# Fitting a minibinder to a PepSY domain

An exposed sheet poses a mixed chemical problem: greasy side chains lie among charged groups and backbone atoms, and a binder must compensate for the hydrogen bonds to water that it displaces. Here that surface belongs to a PepSY domain-containing protein from Novosphingobium.

Target sequence: MVLALSVGGTAALPARAEAQNGEQGQVRKERRAGNILSSRQIEKIVLPRMSGMQYIGPEYDPAAMAYRLKFIENGKVYYVDVDARTGRIIGQSH

Starting 66-residue minibinder: SWEDLKFSKAETQALVEAQKEFSAAVDQEDEAALKRILEKYAPKLGTPEKRALLRHLYRPFLKQIQ

Modelled complex:
Amino acid sequence: MVLALSVGGTAALPARAEAQNGEQGQVRKERRAGNILSSRQIEKIVLPRMSGMQYIGPEYDPAAMAYRLKFIENGKVYYVDVDARTGRIIGQSH
Amino acid sequence: SWEDLKFSKAETQALVEAQKEFSAAVDQEDEAALKRILEKYAPKLGTPEKRALLRHLYRPFLKQIQ
Repeated sequence: MVLALSVGGTAALPARAEAQNGEQGQVRKERRAGNILSSRQIEKIVLPRMSGMQYIGPEYDPAAMAYRLKFIENGKVYYVDVDARTGRIIGQSH
Repeated sequence: SWEDLKFSKAETQALVEAQKEFSAAVDQEDEAALKRILEKYAPKLGTPEKRALLRHLYRPFLKQIQ
């Protein structure tokens, strides 16, 4: 615990700077999650297929590697689940 | 749940507009704009449950900039 403790105060938390800048860790984690398409690329693929519905935004599930796009039609919320790697629709509500 | 909520035409338009502004603010990594957008559009939604939907839409964009 000698010199390593002094450096270990830093080294016991080498992720301290990275944890404090969680954005850097998030960016690296997302790149390691692979070749996912951006939400805008997913929107370009899916939105043209959703005529008659108004789009209110995406969310992303990193565990499923899937986007959930949310829509409103006649005052009710619907969603479409989309594979983040391919842009293929994998599920939807009615 | 959110699927059980019913939104007026005006409320729907507010959500659509808010989404566009949130998307642009995320692209510019402008966290202050995200908060301003929430404050701008939340009053246009008539119930706490609908305002919670707006905050939920905002959360994914926060994760992208954090």

All structures and outcomes here are computed, and none has been confirmed by experiment. Each round mutates the running best, initially this starting design. Residues belong to the binder unless marked as the target's.

## Round 1: W2L

Q: Loop residue W2 grazes target V77. Would you expect W2L to help engagement?

A: No, predicted engagement seems unaffected. Leucine grazes the same residue, suggesting the large ring adds little. W2 stays.

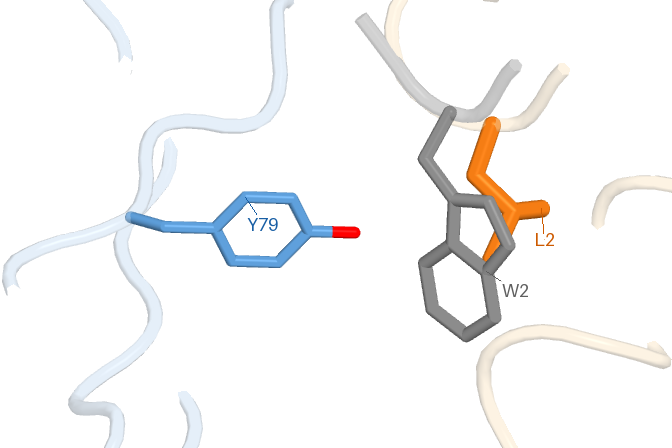
W2L near target Y79, with the old side chain gray, the new one orange and target residues blue. Each close-up shows one of several predicted models, with close polar atoms joined by dashes; the description keeps to bonds found in a majority of the models.

## Round 2: F7R + I65L

Q: Loop residue F7 rests against target I72, G75 and V77, with a backbone hydrogen bond to that glycine; I65, in helix 3, has no lasting contact. How would binding shift with F7R + I65L?

A: It would likely weaken greatly. The variant cannot be placed reliably, perhaps because charged arginine suits this nonpolar patch poorly. Both mutations are dropped.

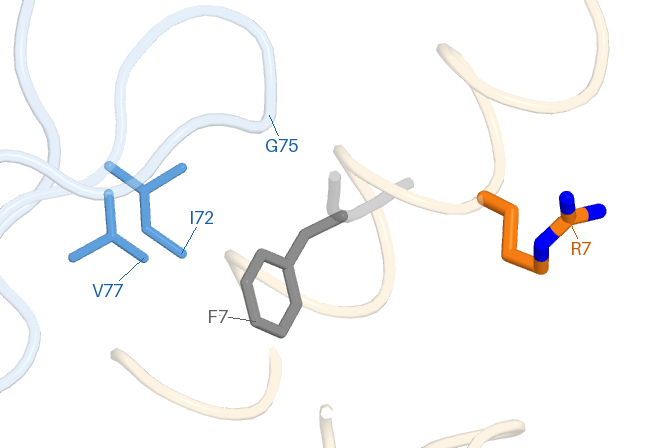
F7R overlaid on the earlier pose, beside target I72, G75 and V77.

## Round 3: L5M

Q: Loop residue L5 brushes target G75 and K76. Would L5M make a stronger or weaker candidate?

A: Neither; it is predicted to be equivalent. Methionine remains just as peripheral, and L5 stays.

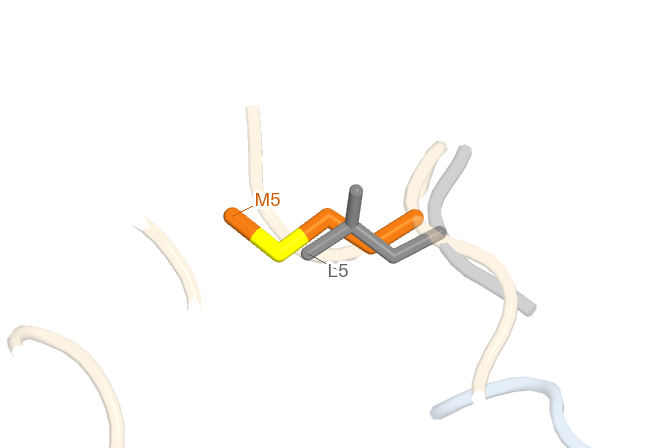
L5M, with no target residue near enough to draw.

## Round 4: Q19M + L57F

Q: Q19, in helix 1, meets target Y55 and I56; L57, in helix 3, meets target I56, G57 and K70. What would you anticipate from Q19M + L57F?

A: A predicted decline, so neither is kept. M19 loses target Y55, F57 loses target G57, and H56 loses its hydrogen bond to target E59. Together they may disturb the fit.

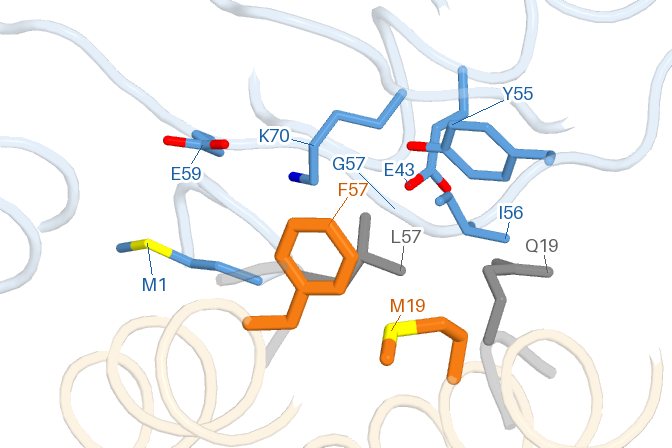
Q19M + L57F among target Y55, I56, G57, E59 and K70.

## Round 5: L15Y + Q19M

Q: L15, in helix 1, touches target I56; Q19 touches target Y55 and I56. Does L15Y + Q19M gain or lose affinity?

A: It loses predicted affinity and is discarded. Y15 shifts to target I72 and M19 loses target Y55, although T12 gains target Q54. Tyrosine's bulk or the missing glutamine amide could be responsible.

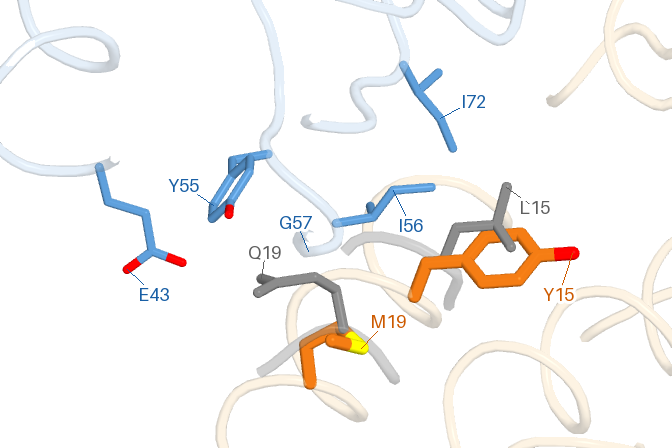
L15Y + Q19M near target Y55, I56 and I72.

## Round 6: F7W + L15I

Q: F7 covers target I72, G75 and V77, and L15 touches target I56. F7W + L15I would impair recognition: true?

A: True, modelled recognition suffers, and the pair is dropped. Both positions keep their partners and W2 settles against target V77, so the contacts leave the decline unexplained.

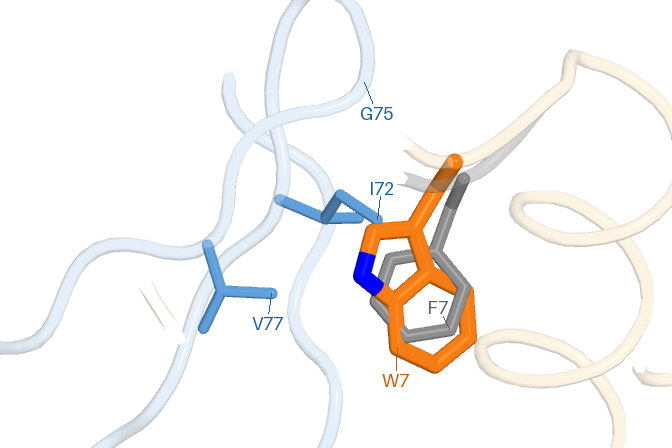
F7W beside target I72, G75 and V77.

## Round 7: Q19F + I65V

Q: Q19 lies against target Y55 and I56, while I65 lacks a stable partner. Would you expect Q19F + I65V to help?

A: Yes, it should help, and this becomes the running best. F19 adds target G57, H56 meets target K70, L15 leaves target I56, and V65 remains unengaged. The ring may cover the strand better, though neither mutation is tested alone.

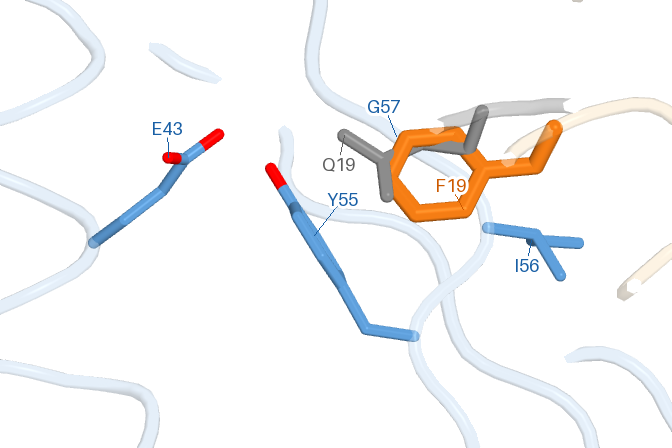
Q19F near target Y55, I56 and G57.

## Round 8: P60A

Q: P60, in helix 3, skims target P58 and E59. How would binding shift with P60A?

A: It would probably strengthen, and A60 is carried forward. Alanine also skims those residues, but F61 now leans on target P58. Proline lacks the backbone NH that helices use for hydrogen bonding, so replacing it may let the helix seat better.

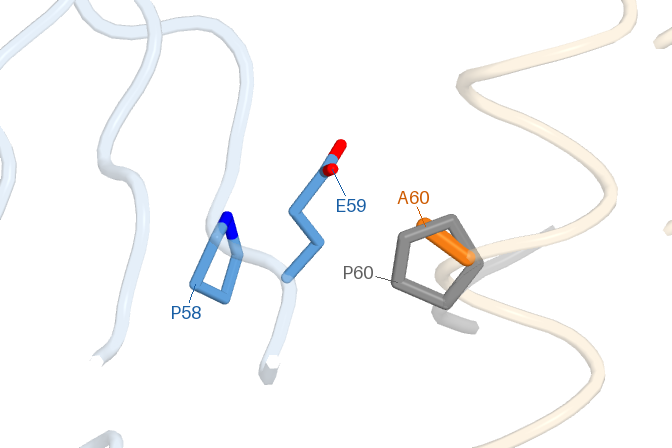
P60A near target P58 and E59, with the old binder overlaid on the new pose.

## Round 9: F19Q + F61M

Q: F19 spans target Y55, I56 and G57, and F61, in helix 3, touches target P58. Would F19Q + F61M be stronger or weaker?

A: Stronger, by prediction, and both are kept. Each position retains its partners, while E3 hydrogen-bonds to target Y79, L5 gains a backbone hydrogen bond with target K76, and T12 meets target Q54. K6 loses its bond to the backbone of target N74. Flexible methionine may ease the fit, but its share cannot be separated.

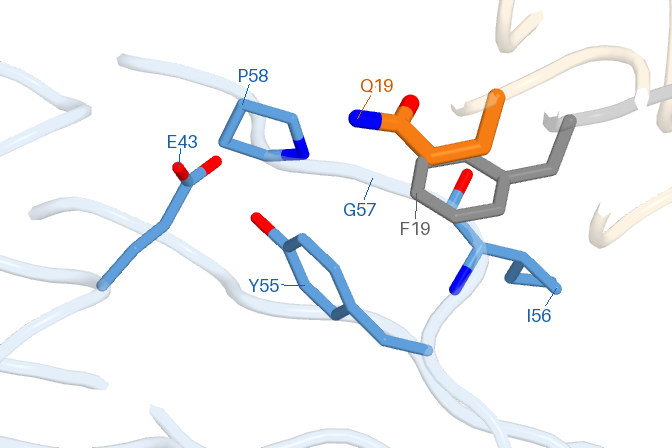
F19Q near target Y55, I56, G57 and P58.

## Round 10: D27S

Q: D27, in helix 1, forms a salt bridge with target R40. What would you anticipate from D27S?

A: Essentially no predicted change, so D27 stays. Serine hardly reaches the arginine, and L5 loses its bond to target K76. The salt bridge may barely repay the cost of shedding water.

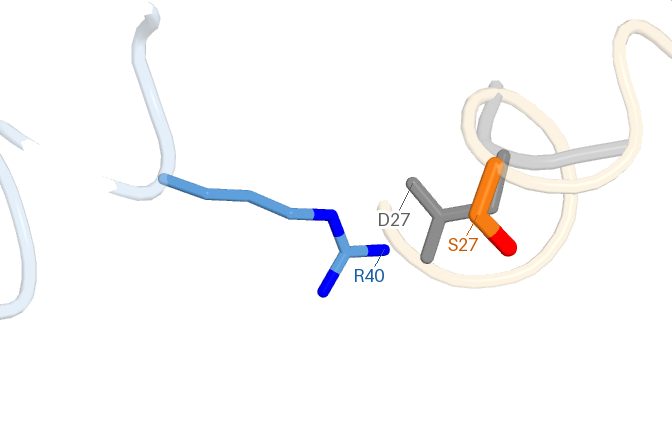
D27S beside target R40.

## Round 11: K6E + L57M

Q: Loop residue K6 touches target G75 and K76; L57 touches target I56 and K70. Does K6E + L57M gain or lose affinity?

A: Neither is predicted, and the running best stands. E6 keeps both partners, M57 keeps only target I56, and Q19 loses target Y55. Methionine plausibly preserves enough nonpolar cover.

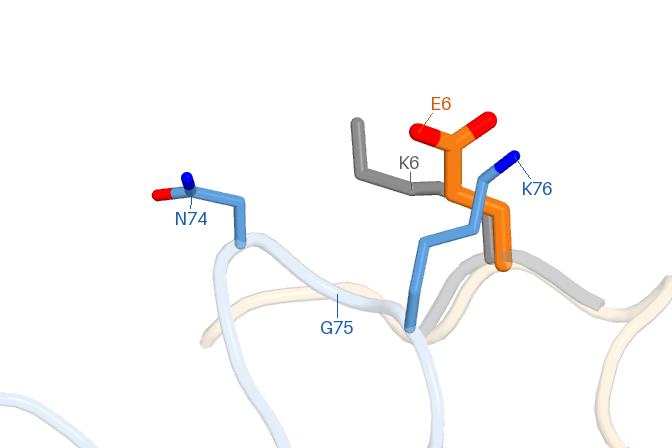
K6E near target N74, G75 and K76.

## Round 12: Q13S

Q: Q13, in helix 1, just reaches target Q54. Q13S would impair recognition: true?

A: Not true; computed recognition stays steady. Serine gives up a contact that was probably marginal. Q13 stays.

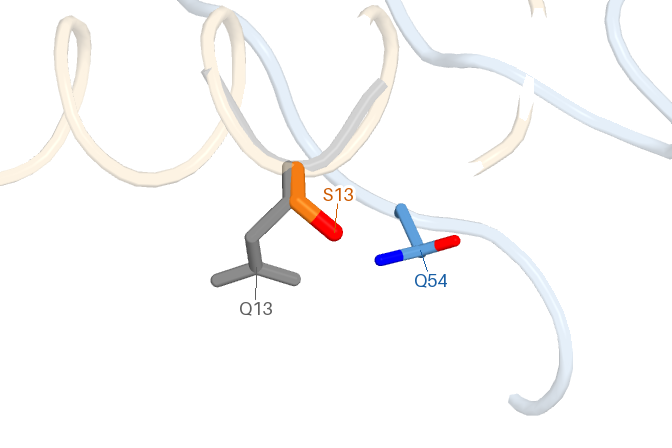
Q13S near target Q54.

## Round 13: F7Y

Q: F7 still covers target I72, G75 and V77. Would you expect F7Y to help?

A: No, modelled engagement seems unaffected, and F7 stays. Tyrosine keeps the packing and backbone bond, although E3 and L5 lose backbone bonds with target K76. The shared ring apparently suffices.

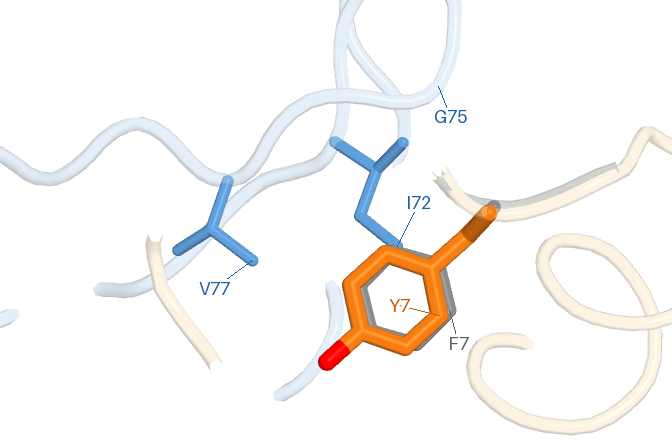
F7Y beside target I72, G75 and V77.

## Round 14: Q19K + E29I

Q: Q19 spans target Y55, I56 and G57; loop residue E29 grazes target R28. How would binding shift with Q19K + E29I?

A: It would likely weaken sharply, so both are dropped. K19 keeps those partners and I29 disengages. The links from E3, L5 and T12 to target Y79, K76 and Q54, respectively, disappear. Partly burying lysine's charge may be costly, though E29I could contribute.

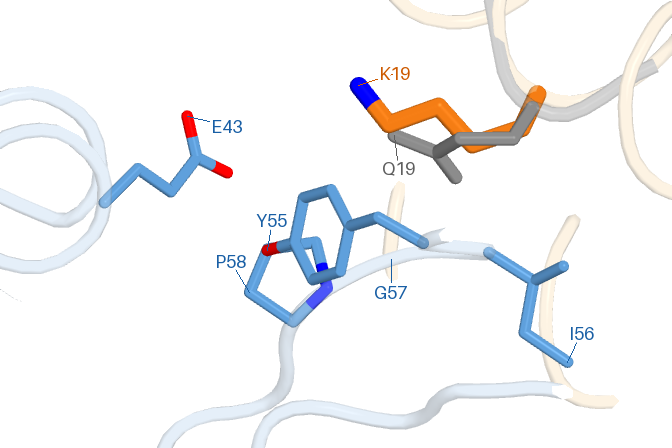
Q19K near target E43, Y55, I56 and G57.

## Round 15: L15V + L57N

Q: L15 now touches target I56 and I72, and L57 touches target I56 and K70. Would L15V + L57N be stronger or weaker?

A: Much weaker, by prediction, and it is discarded. V15 loses target I72, while N57 hydrogen-bonds to target K70 and the backbone of target I56. L53 reaches target I56 and Q66 bonds to target R28, but the same E3, L5 and T12 links vanish. New polar bonds seemingly cannot replace leucine packing.

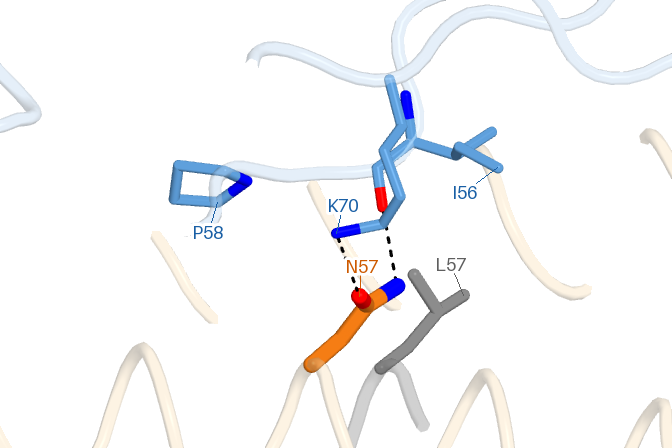
L57N among target I56, P58 and K70.

## Round 16: K6E + E29R

Q: K6 lies against target G75 and K76, and E29 brushes target R28. What would you anticipate from K6E + E29R?

A: Essentially no computed change, and neither is kept. E6 retains only target K76, R29 sits near the like charge of target R28, and E3 loses its bond to target Y79. Water may screen these charges.

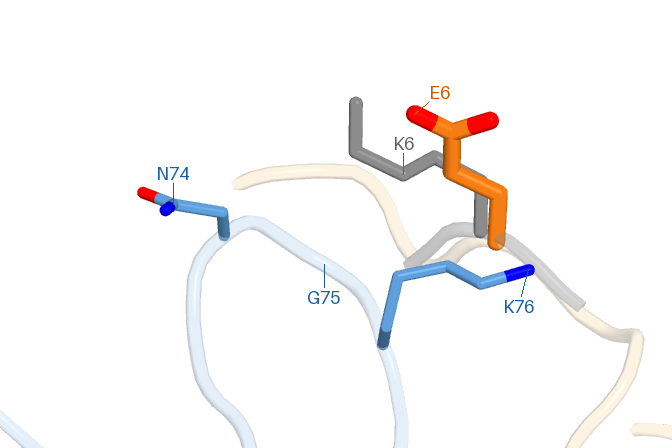
K6E beside target N74, G75 and K76.

## Round 17: E3D + V65I

Q: Loop residue E3 hydrogen-bonds to target Y79; backbone bonds join E3 to target K76 and, by now, V65 to target R28. Does E3D + V65I gain or lose affinity?

A: Neither gain nor loss is expected, so the running best stands. Shorter D3 loses target Y79, but both backbone bonds survive, probably because they depend little on these side chains.

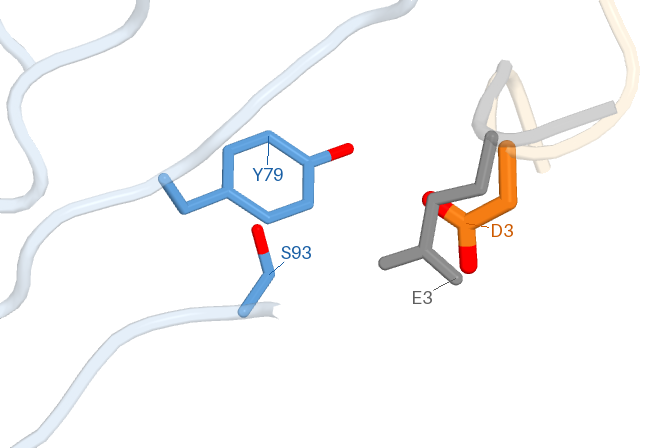
E3D near target Y79 and S93.

## Round 18: L15E + D27E

Q: L15 contacts target I56 and I72, and D27 pairs with target R40. L15E + D27E would impair recognition: true?

A: True, predicted recognition is severely impaired, and the pair is dropped. No dependable binding arrangement emerges. Since position 27 tolerates serine, the likelier cause is E15's charge facing the target's isoleucines.

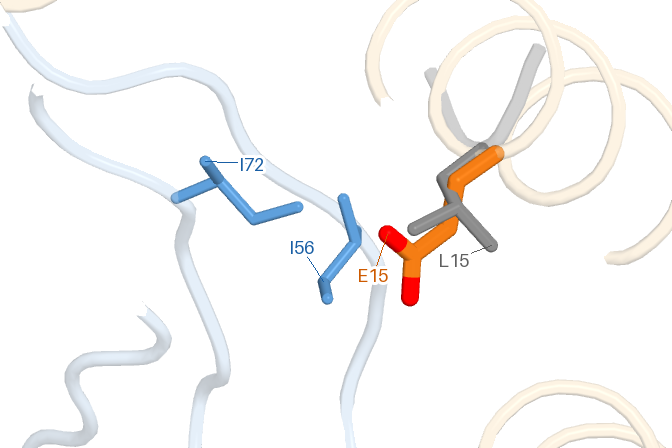
L15E overlaid on the earlier pose, beside target I56 and I72.

## What this target wants

The overall best comes from round 9 and is predicted to bind far better than the start. It carries P60A + F61M + I65V, with position 19 back to glutamine.

Final sequence: SWEDLKFSKAETQALVEAQKEFSAAVDQEDEAALKRILEKYAPKLGTPEKRALLRHLYRAMLKQVQ

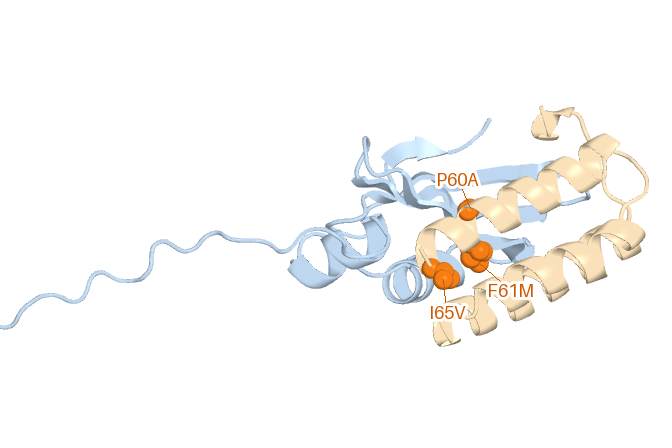
The final complex, with the target pale blue, the binder pale orange and side chains differing from the start as orange spheres.

The predictions favor nonpolar cover over target I56, I72 and V77: phenylalanine or tyrosine at binder position 7, leucine at 15, and leucine or methionine at 57. Glutamine or phenylalanine fits at 19, against target Y55 to G57. In helix 3, they favor alanine over proline at 60, with M61 against target P58.

Polar links surround this core, including S23 and D27 to target R40, H56 to target E59, and Q64 to target S39, though the D27 salt bridge appears dispensable. The predictions argue against charge at 7, 15 or 19, and against shrinking 15 while making 57 polar. These cautions all come from paired mutations, so blame on any single residue remains an inference.